The starting design was an 86-residue minibinder that laid a loop and its fourth helix against the target, a putative Se/S carrier protein-like domain-containing protein from Ruminococcus. Nothing was measured: all structures and effects on binding were computed.

Target sequence: MTTTIAMPSLTHAMKGQKVLQAAGYHTQVHKTKQGNAQGCGYSLQVQAGAASVLRLLEQSAVPFLSYTEE

Starting binder sequence: SKKYEEIKKGLKDMKDNGIITEDDYEELIEALEEIEEKGDKKSYKKFARLFHKFTGVSFDEDSMEDIFEDLPEAIKDWVEDYKNNN

The predicted pose of the binder on its target:
Amino acid sequence: MTTTIAMPSLTHAMKGQKVLQAAGYHTQVHKTKQGNAQGCGYSLQVQAGAASVLRLLEQSAVPFLSYTEE
Amino acid sequence: SKKYEEIKKGLKDMKDNGIITEDDYEELIEALEEIEEKGDKKSYKKFARLFHKFTGVSFDEDSMEDIFEDLPEAIKDWVEDYKNNN
């Protein structure tokens, strides 16, 4: 299961990655060519379900824009 | 260019704060200079791999060239956050 989390900036993506990696999640920062994405196309790709990941980001005060779960 | 100088300053700040070693810093500078010279996909991927190895920050290698445009500011913010939490 993979969760992709749209991030407001590279800085926030890196902060989120640090938080998630410290908790043992496998993560990668992606940049897509900007189509219509708010926050200039940065995302965290996380090899986990969304519930635990988003809760941890919220607890650590790391903002995010949206997410999709596969 | 100004972007490359800003990244070099950020890498030095990481070294000065103990986030990376002097040897790590030298390798990243060499990889950055290769990007300045060649600017090809392989040079960006090498930087991404070394950066991950030395810092734990994992960038998608295919995104690295696009990420590079925002890297100066992001490194600066990351070092400041590191200093405040360590």
């Amino acid at each position: 299961m993979t969760t992709t989390i749209a991030m407001p900036s590279l800085t926030h993506a890196m902060k989120g990655q640090k938080v998630l990696q410290a908790a043992g999640y496998h993560t990668q920062v992606h940049k897509t060519k900007q189509g219509n994405a708010q926050g200039c196309g940065y995302s965290l790709q996380v090899q986990a379900g969304a519930a635990s990941v988003l809760r941890l980001l919220e607890q650590s005060a790391v903002p995010f824009l949206s997410y999709t779960e596969e | 260019s100004k972007k490359y100088e800003e990244i070099k300053k950020g890498l030095k700040d990481m070294k000065d704060n103990g986030i990376i070693t002097e040897d790590d810093y030298e390798e990243l500078i060499e990889a950055l200079e290769e990007i300045e010279e060649k600017g090809d996909k392989k040079s960006y991927k090498k930087f991404a791999r070394l950066f991950h190895k030395f810092t734990g920050v994992s960038f998608d290698e295919d995104s690295m060239e696009d990420i590079f445009e925002d890297l100066p500011e992001a490194i600066k913010d990351w070092v400041e956050d590191y200093k405040n939490n360590n």

In the binder's loop, S58 and D60 paired their backbones with that of target strand residue V29, while the backbones of G56 and S58 hydrogen-bonded to target Q21 and Q17, respectively. Binder V57 and F59 rested against target M14. Along the binder's fourth helix, S63, D66 and I67 met target K31, and I67, D70 and A74 gathered around target L10. Farther on, binder D77 hydrogen-bonded to target T11, and binder W78 touched target M14. This design was the first running best.

The first candidate carried E22K, D23K and V57Y. With these in place, the target was predicted to be engaged better than by the starting design. In the loop, tyrosine kept valine's contact with target M14 and also reached target K18, although binder W78 lost touch with M14. An aromatic ring can lie along the flexible chains of methionine and lysine, which may explain the gain. The two lysines in helix 2 made no lasting target contact, but their share could not be separated. All three mutations were carried forward.

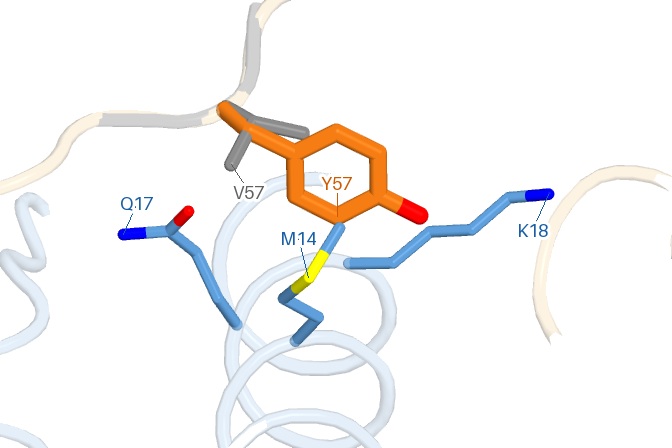
V57Y is shown with the old side chain in gray, the new one in orange, and target M14, Q17 and K18 in blue. Dashes in these pictures mark polar contacts in a single prediction; some don't hold up in repeat predictions, and the text doesn't count them.

The D60E, D66E and D70N variant was expected to bind far less tightly than the running best. Binder D60 had lain against target Q28 and H30, D66 against target K31, and D70 against target L10 and Y42, with a hydrogen bond to that tyrosine. The variant could not be placed reliably, so any harm from longer side chains or an altered bond to Y42 remained conjecture.

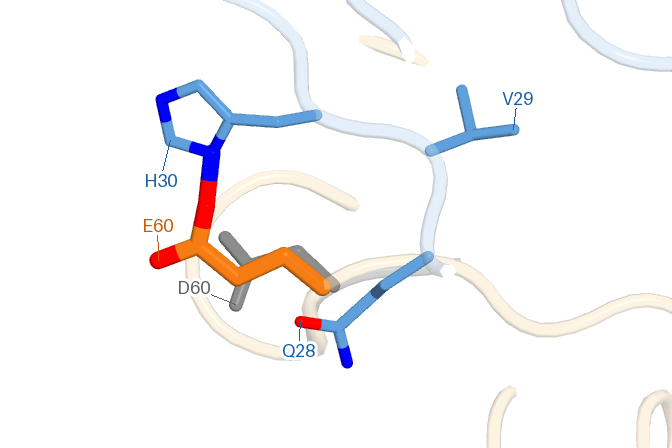
D60E is shown with target Q28, V29 and H30.

A candidate combining F59M and L71V was classified as strongly affinity-reducing in the prediction. The ring of loop residue F59 had joined target M14 and V29, whereas L71 in helix 4 only grazed target L10. No dependable arrangement emerged for the mutant. Flexible methionine may have replaced the ring poorly, or the smaller valine may have loosened the binder's own packing.

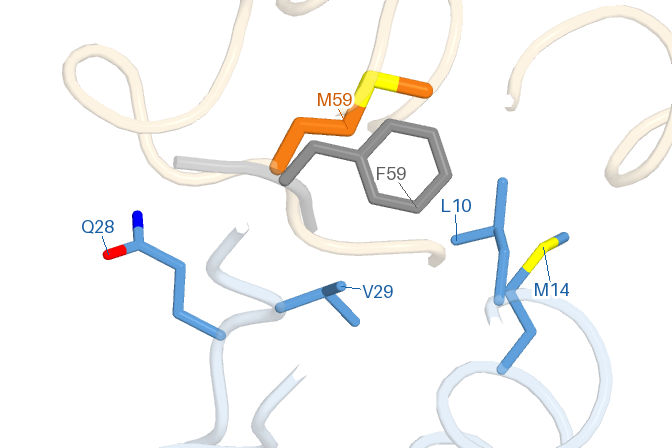
F59M is overlaid on the earlier design's pose, with target L10, M14, Q28 and V29.

With S63V, I67L and D77E in helix 4, modelled engagement was far worse than for the running best. Binder S63 had hydrogen-bonded to the backbone of target K31, I67 had touched target L10 and Y42, and D77 had bonded to target T11. Valine lacks serine's hydroxyl, which offered one explanation, but the complex was too uncertain to assign blame.

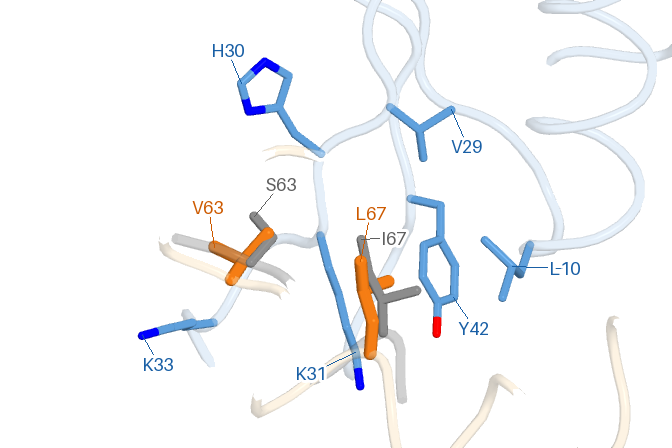
I67L and S63V are shown with target L10, V29, H30, K31, K33 and Y42.

The single D66E variant was predicted to bind about as well as the running best. The longer side chain in helix 4 stayed against target K31 and added a salt bridge to target K33. Exposed charge pairs often yield little, because water already solvates both partners well. The mutation was not kept, but its tolerance suggested that D66E alone had not caused the loss seen alongside D60E and D70N.

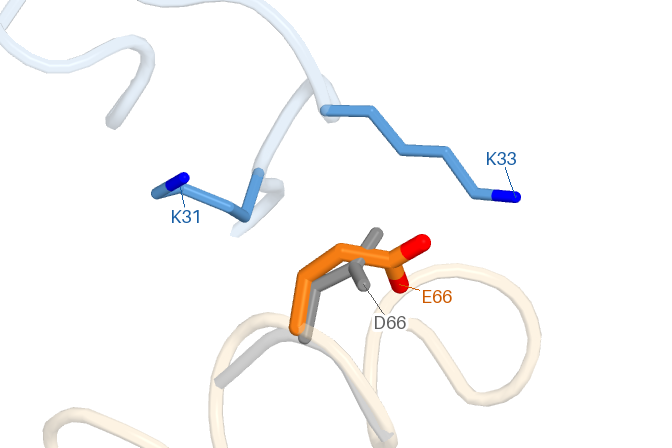
D66E is shown with target K31 and K33.

The loop mutation S58D was classed as affinity-enhancing by the calculation. Aspartate preserved the backbone bonds to target Q17 and V29, and it newly touched and hydrogen-bonded to target Q28, whose amide can donate to a carboxylate. Elsewhere, the backbone of binder T55 bonded to target K18, binder F59 reached target L10, and binder I67 met target K31. The extra anchor may have seated the whole loop more closely. This candidate became the running best.

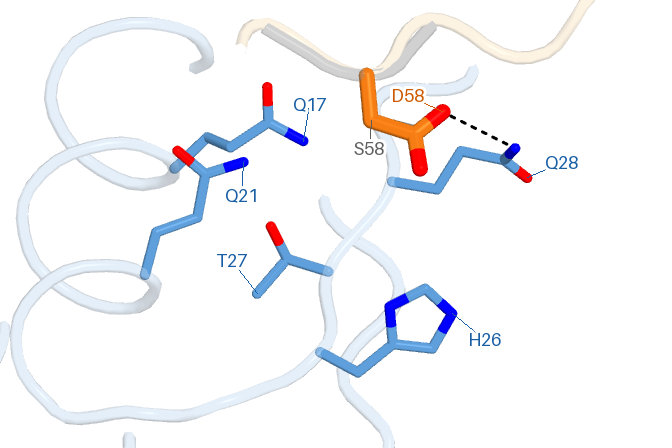
S58D is shown with target Q17, Q21, H26, T27 and Q28.

With Y57V and D58S restoring the original loop, the target was predicted to be engaged less well than by the running best. Position 57 lost target K18, and position 58 lost target Q28. The bond from binder T55 and the contact of F59 with target L10 also disappeared, although binder W78 returned to target M14. This agreed with the value of D58 without isolating that of Y57, and both were retained.

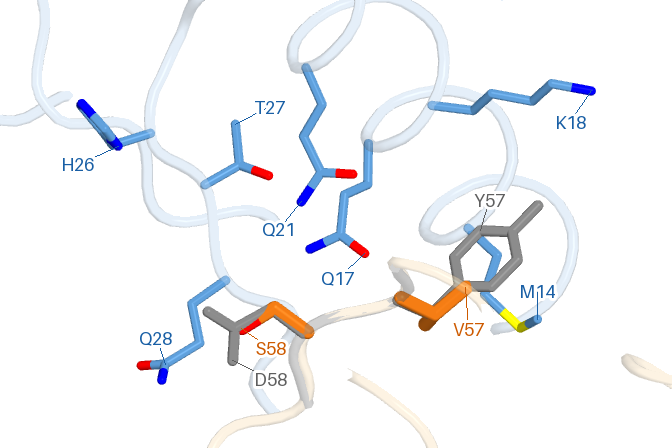
D58S and Y57V are shown with target M14, Q17, K18, Q21, H26, T27 and Q28.

The D77S and D81Y variant, altered in helix 4, was expected to bind about as tightly as the running best. Serine only brushed target T11, where aspartate had formed a hydrogen bond, and binder I67 slipped from target K31. Neither residue at position 81 held a steady contact with the target. The bond to T11 thus seemed dispensable in this setting, but neither mutation was adopted.

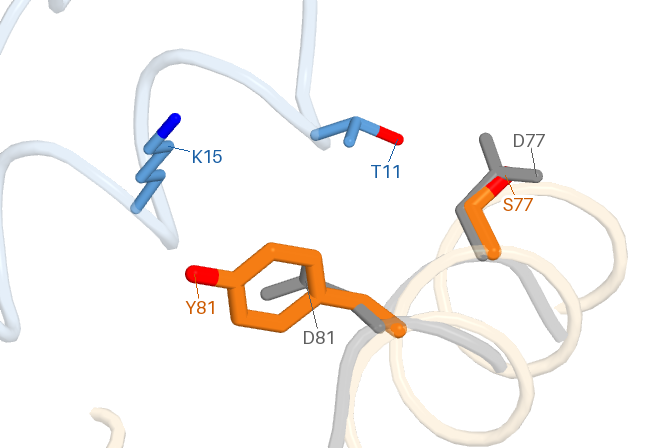
D77S and D81Y are shown with target T11 and K15.

The binder mutations K15R, in helix 1, and F68L, in helix 4, were together predicted to be affinity-enhancing. Neither position made a persistent target contact before or after. Binder W78 regained target M14, while the T55 bond to target K18 and the I67 contact with target K31 were lost. These shifts did not clearly explain the gain, though an adjustment within the binder's fold was possible. Both mutations entered the running best.

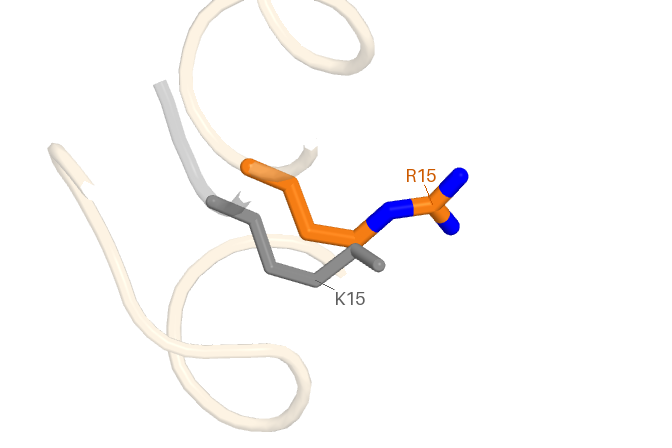
Binder K15R is shown, with no target residue near enough to be drawn.

With Y57V, E73K and A74I in place, computed engagement was far worse than for the running best. Valine gave up target K18, and lysine lost the faint contact of E73 with target T11. Isoleucine at 74 reached target M14 as well as L10, but binder I67 and D70 both left L10, and binder D60 left target Q28. The added bulk may have wedged helix 4 away, although the three effects were not separated.

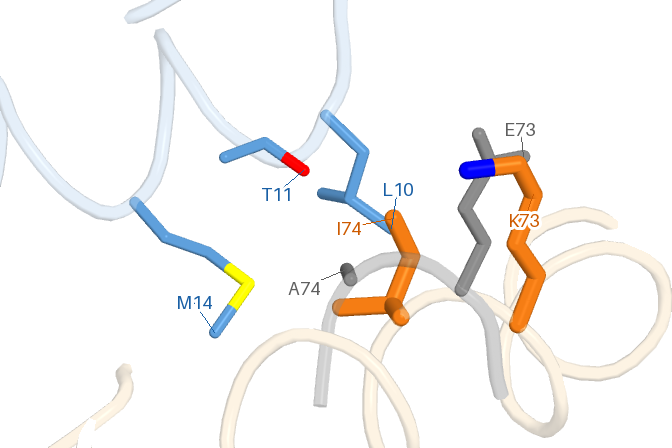
A74I and E73K are shown with target L10, T11 and M14.

The D66E variant, now made from the updated running best, was expected to bind about as well as its parent. By this stage binder D66 itself formed a salt bridge with target K33. Glutamate touched target K31 and K33 but lacked the bridge. Since neither gaining nor losing it had mattered much, the bridge probably contributed little. Aspartate stayed.

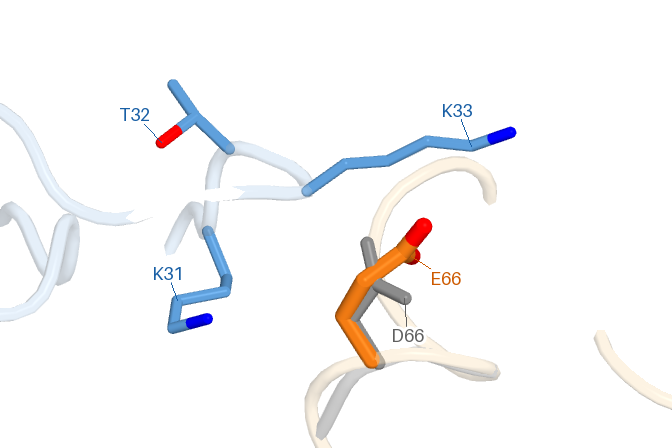
D66E is shown with target K31, T32 and K33.

The pair D66W and D70W was classified as strongly affinity-reducing in the model. It removed the carboxylates that had bonded to target K33 and Y42 and put two large rings on the contacting face of helix 4. Crowding and the loss of charge near the target's lysines were both plausible causes, but there was no trustworthy pose in which to check them.

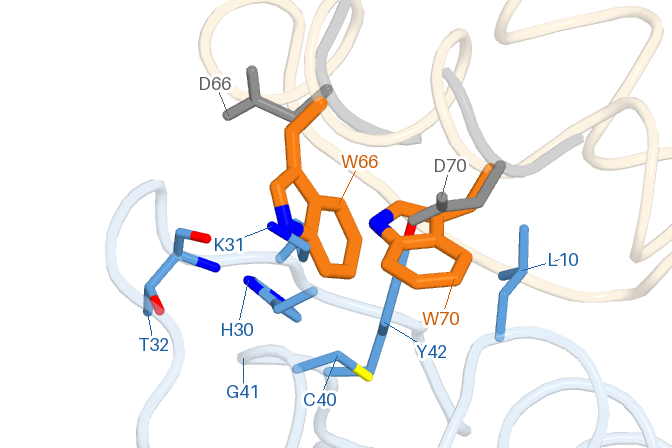
D66W and D70W are overlaid on the earlier design's pose, with target L10, H30, K31, T32, C40, G41 and Y42.

With F59Y and D60S in the loop, the target was predicted to be engaged far worse than by the running best. Serine kept the contacts of D60 with target Q28, V29 and H30. Tyrosine kept only target V29, losing L10 and M14. This pointed to a hydroxyl being poorly accommodated in a nonpolar patch, although removing the charge at position 60 could also have contributed.

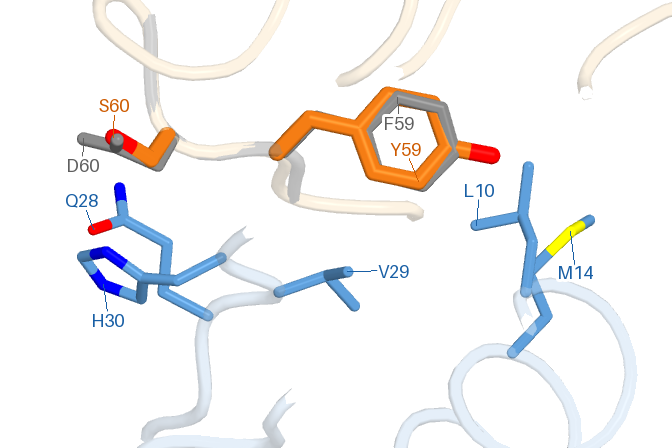
D60S and F59Y are shown with target L10, M14, Q28, V29 and H30.

The D77N variant was expected to match the running best in binding. Asparagine touched and hydrogen-bonded to target T11 just as aspartate had. A threonine hydroxyl can pair with either an amide or a carboxylate, so this helix position seemed not to need a charge. The running best was unchanged.

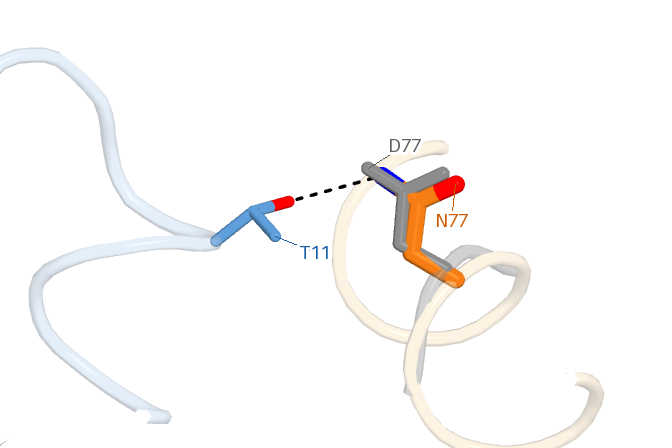
D77N is shown with target T11.

The single mutation A74H was computed to be strongly affinity-reducing. Alanine had sat against target L10. Histidine instead met target T11 and M14, and binder D77 lost all contact with T11. Because the D77S candidate had tolerated losing that hydrogen bond, the likelier cause was a bulky, polar ring where helix 4 approached the target closely.

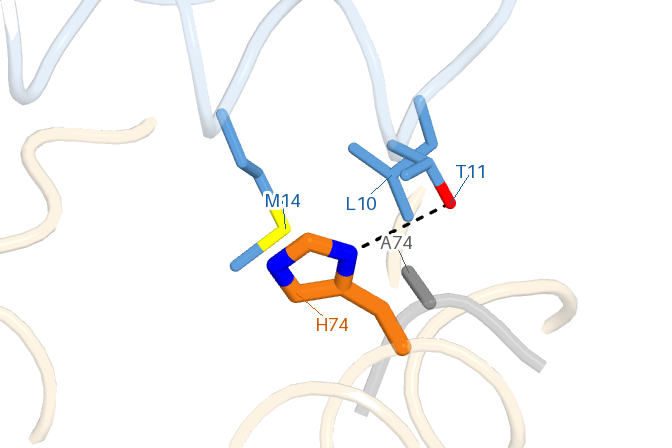
A74H is shown with target L10, T11 and M14.

With Y57N, D58S and A74V in place, predicted engagement fell far below that of the running best. The mutations removed the ring that had lain along target M14 and K18, took away the carboxylate at target Q28, and enlarged the residue facing target L10. Any of these could have hurt, and the variant's position on the target was left unresolved.

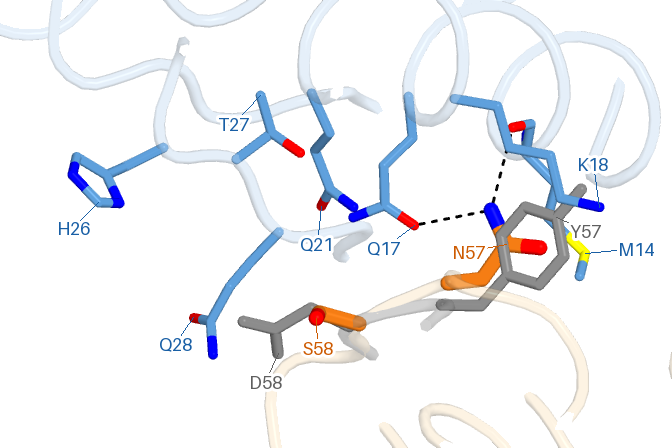
D58S and Y57N are shown with target M14, Q17, K18, Q21, H26, T27 and Q28.

The S63K and I67W variant was expected to bind far less tightly than the running best. Binder S63 had fitted against target H30 and K31, and I67 against target L10 and Y42. Lysine may have been repelled by K31, and tryptophan may have been too large for its site, but no reliable complex was obtained to support either idea.

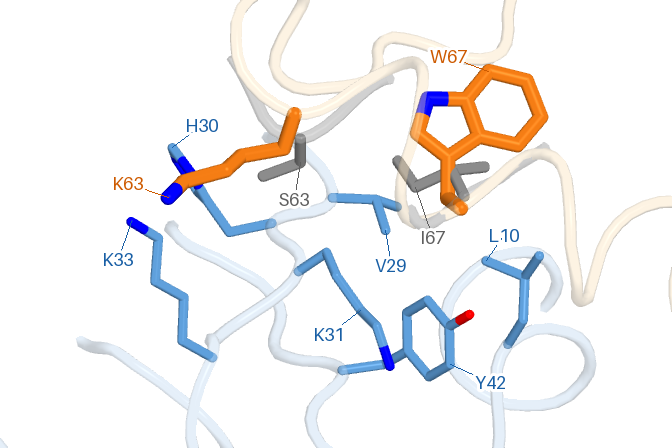
I67W and S63K are shown with target L10, V29, H30, K31, K33 and Y42.

The overall best was therefore the candidate that added K15R and F68L to E22K, D23K, V57Y and S58D. It was predicted to bind far better than the starting design, and its interface was modelled with confidence.

Final binder sequence: SKKYEEIKKGLKDMRDNGIITKKDYEELIEALEEIEEKGDKKSYKKFARLFHKFTGYDFDEDSMEDILEDLPEAIKDWVEDYKNNN

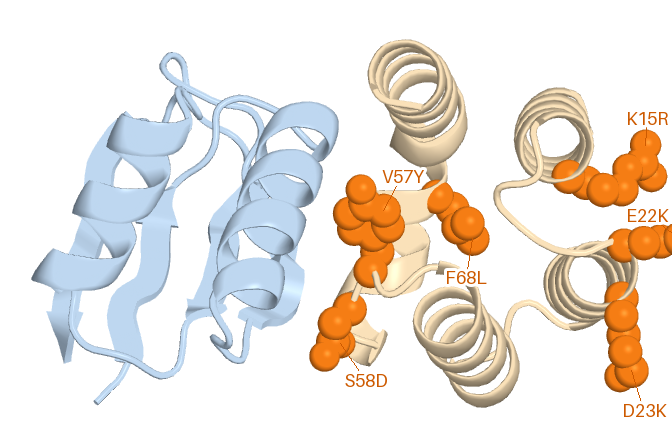
The whole final complex is shown with the target in pale blue, the binder in pale orange, and side chains that differ from the start as orange spheres.

For this target, the predictions favored a binder loop whose backbone paired with target V29 through positions 58 and 60. Aspartate at 58, bonding to target Q28, was the only gain traced to a single mutation. The favored loop also had tyrosine at 57 along target M14 and K18, phenylalanine at 59 against target L10, M14 and V29, and aspartate at 60, though these were varied only in combinations.

On helix 4, the predictions favored a small alanine at 74 against target L10, since every candidate that enlarged it fared far worse. Combined mutations also supported a small hydrogen-bonding serine at 63, an aliphatic isoleucine at 67, and an aspartate at 70 to pair with target Y42. Position 66 accepted either acidic residue, and 77 accepted small neutral polar ones. The changes to avoid were those that crowded binder positions 63, 67, 70 and 74 or disturbed the nonpolar ring at 59.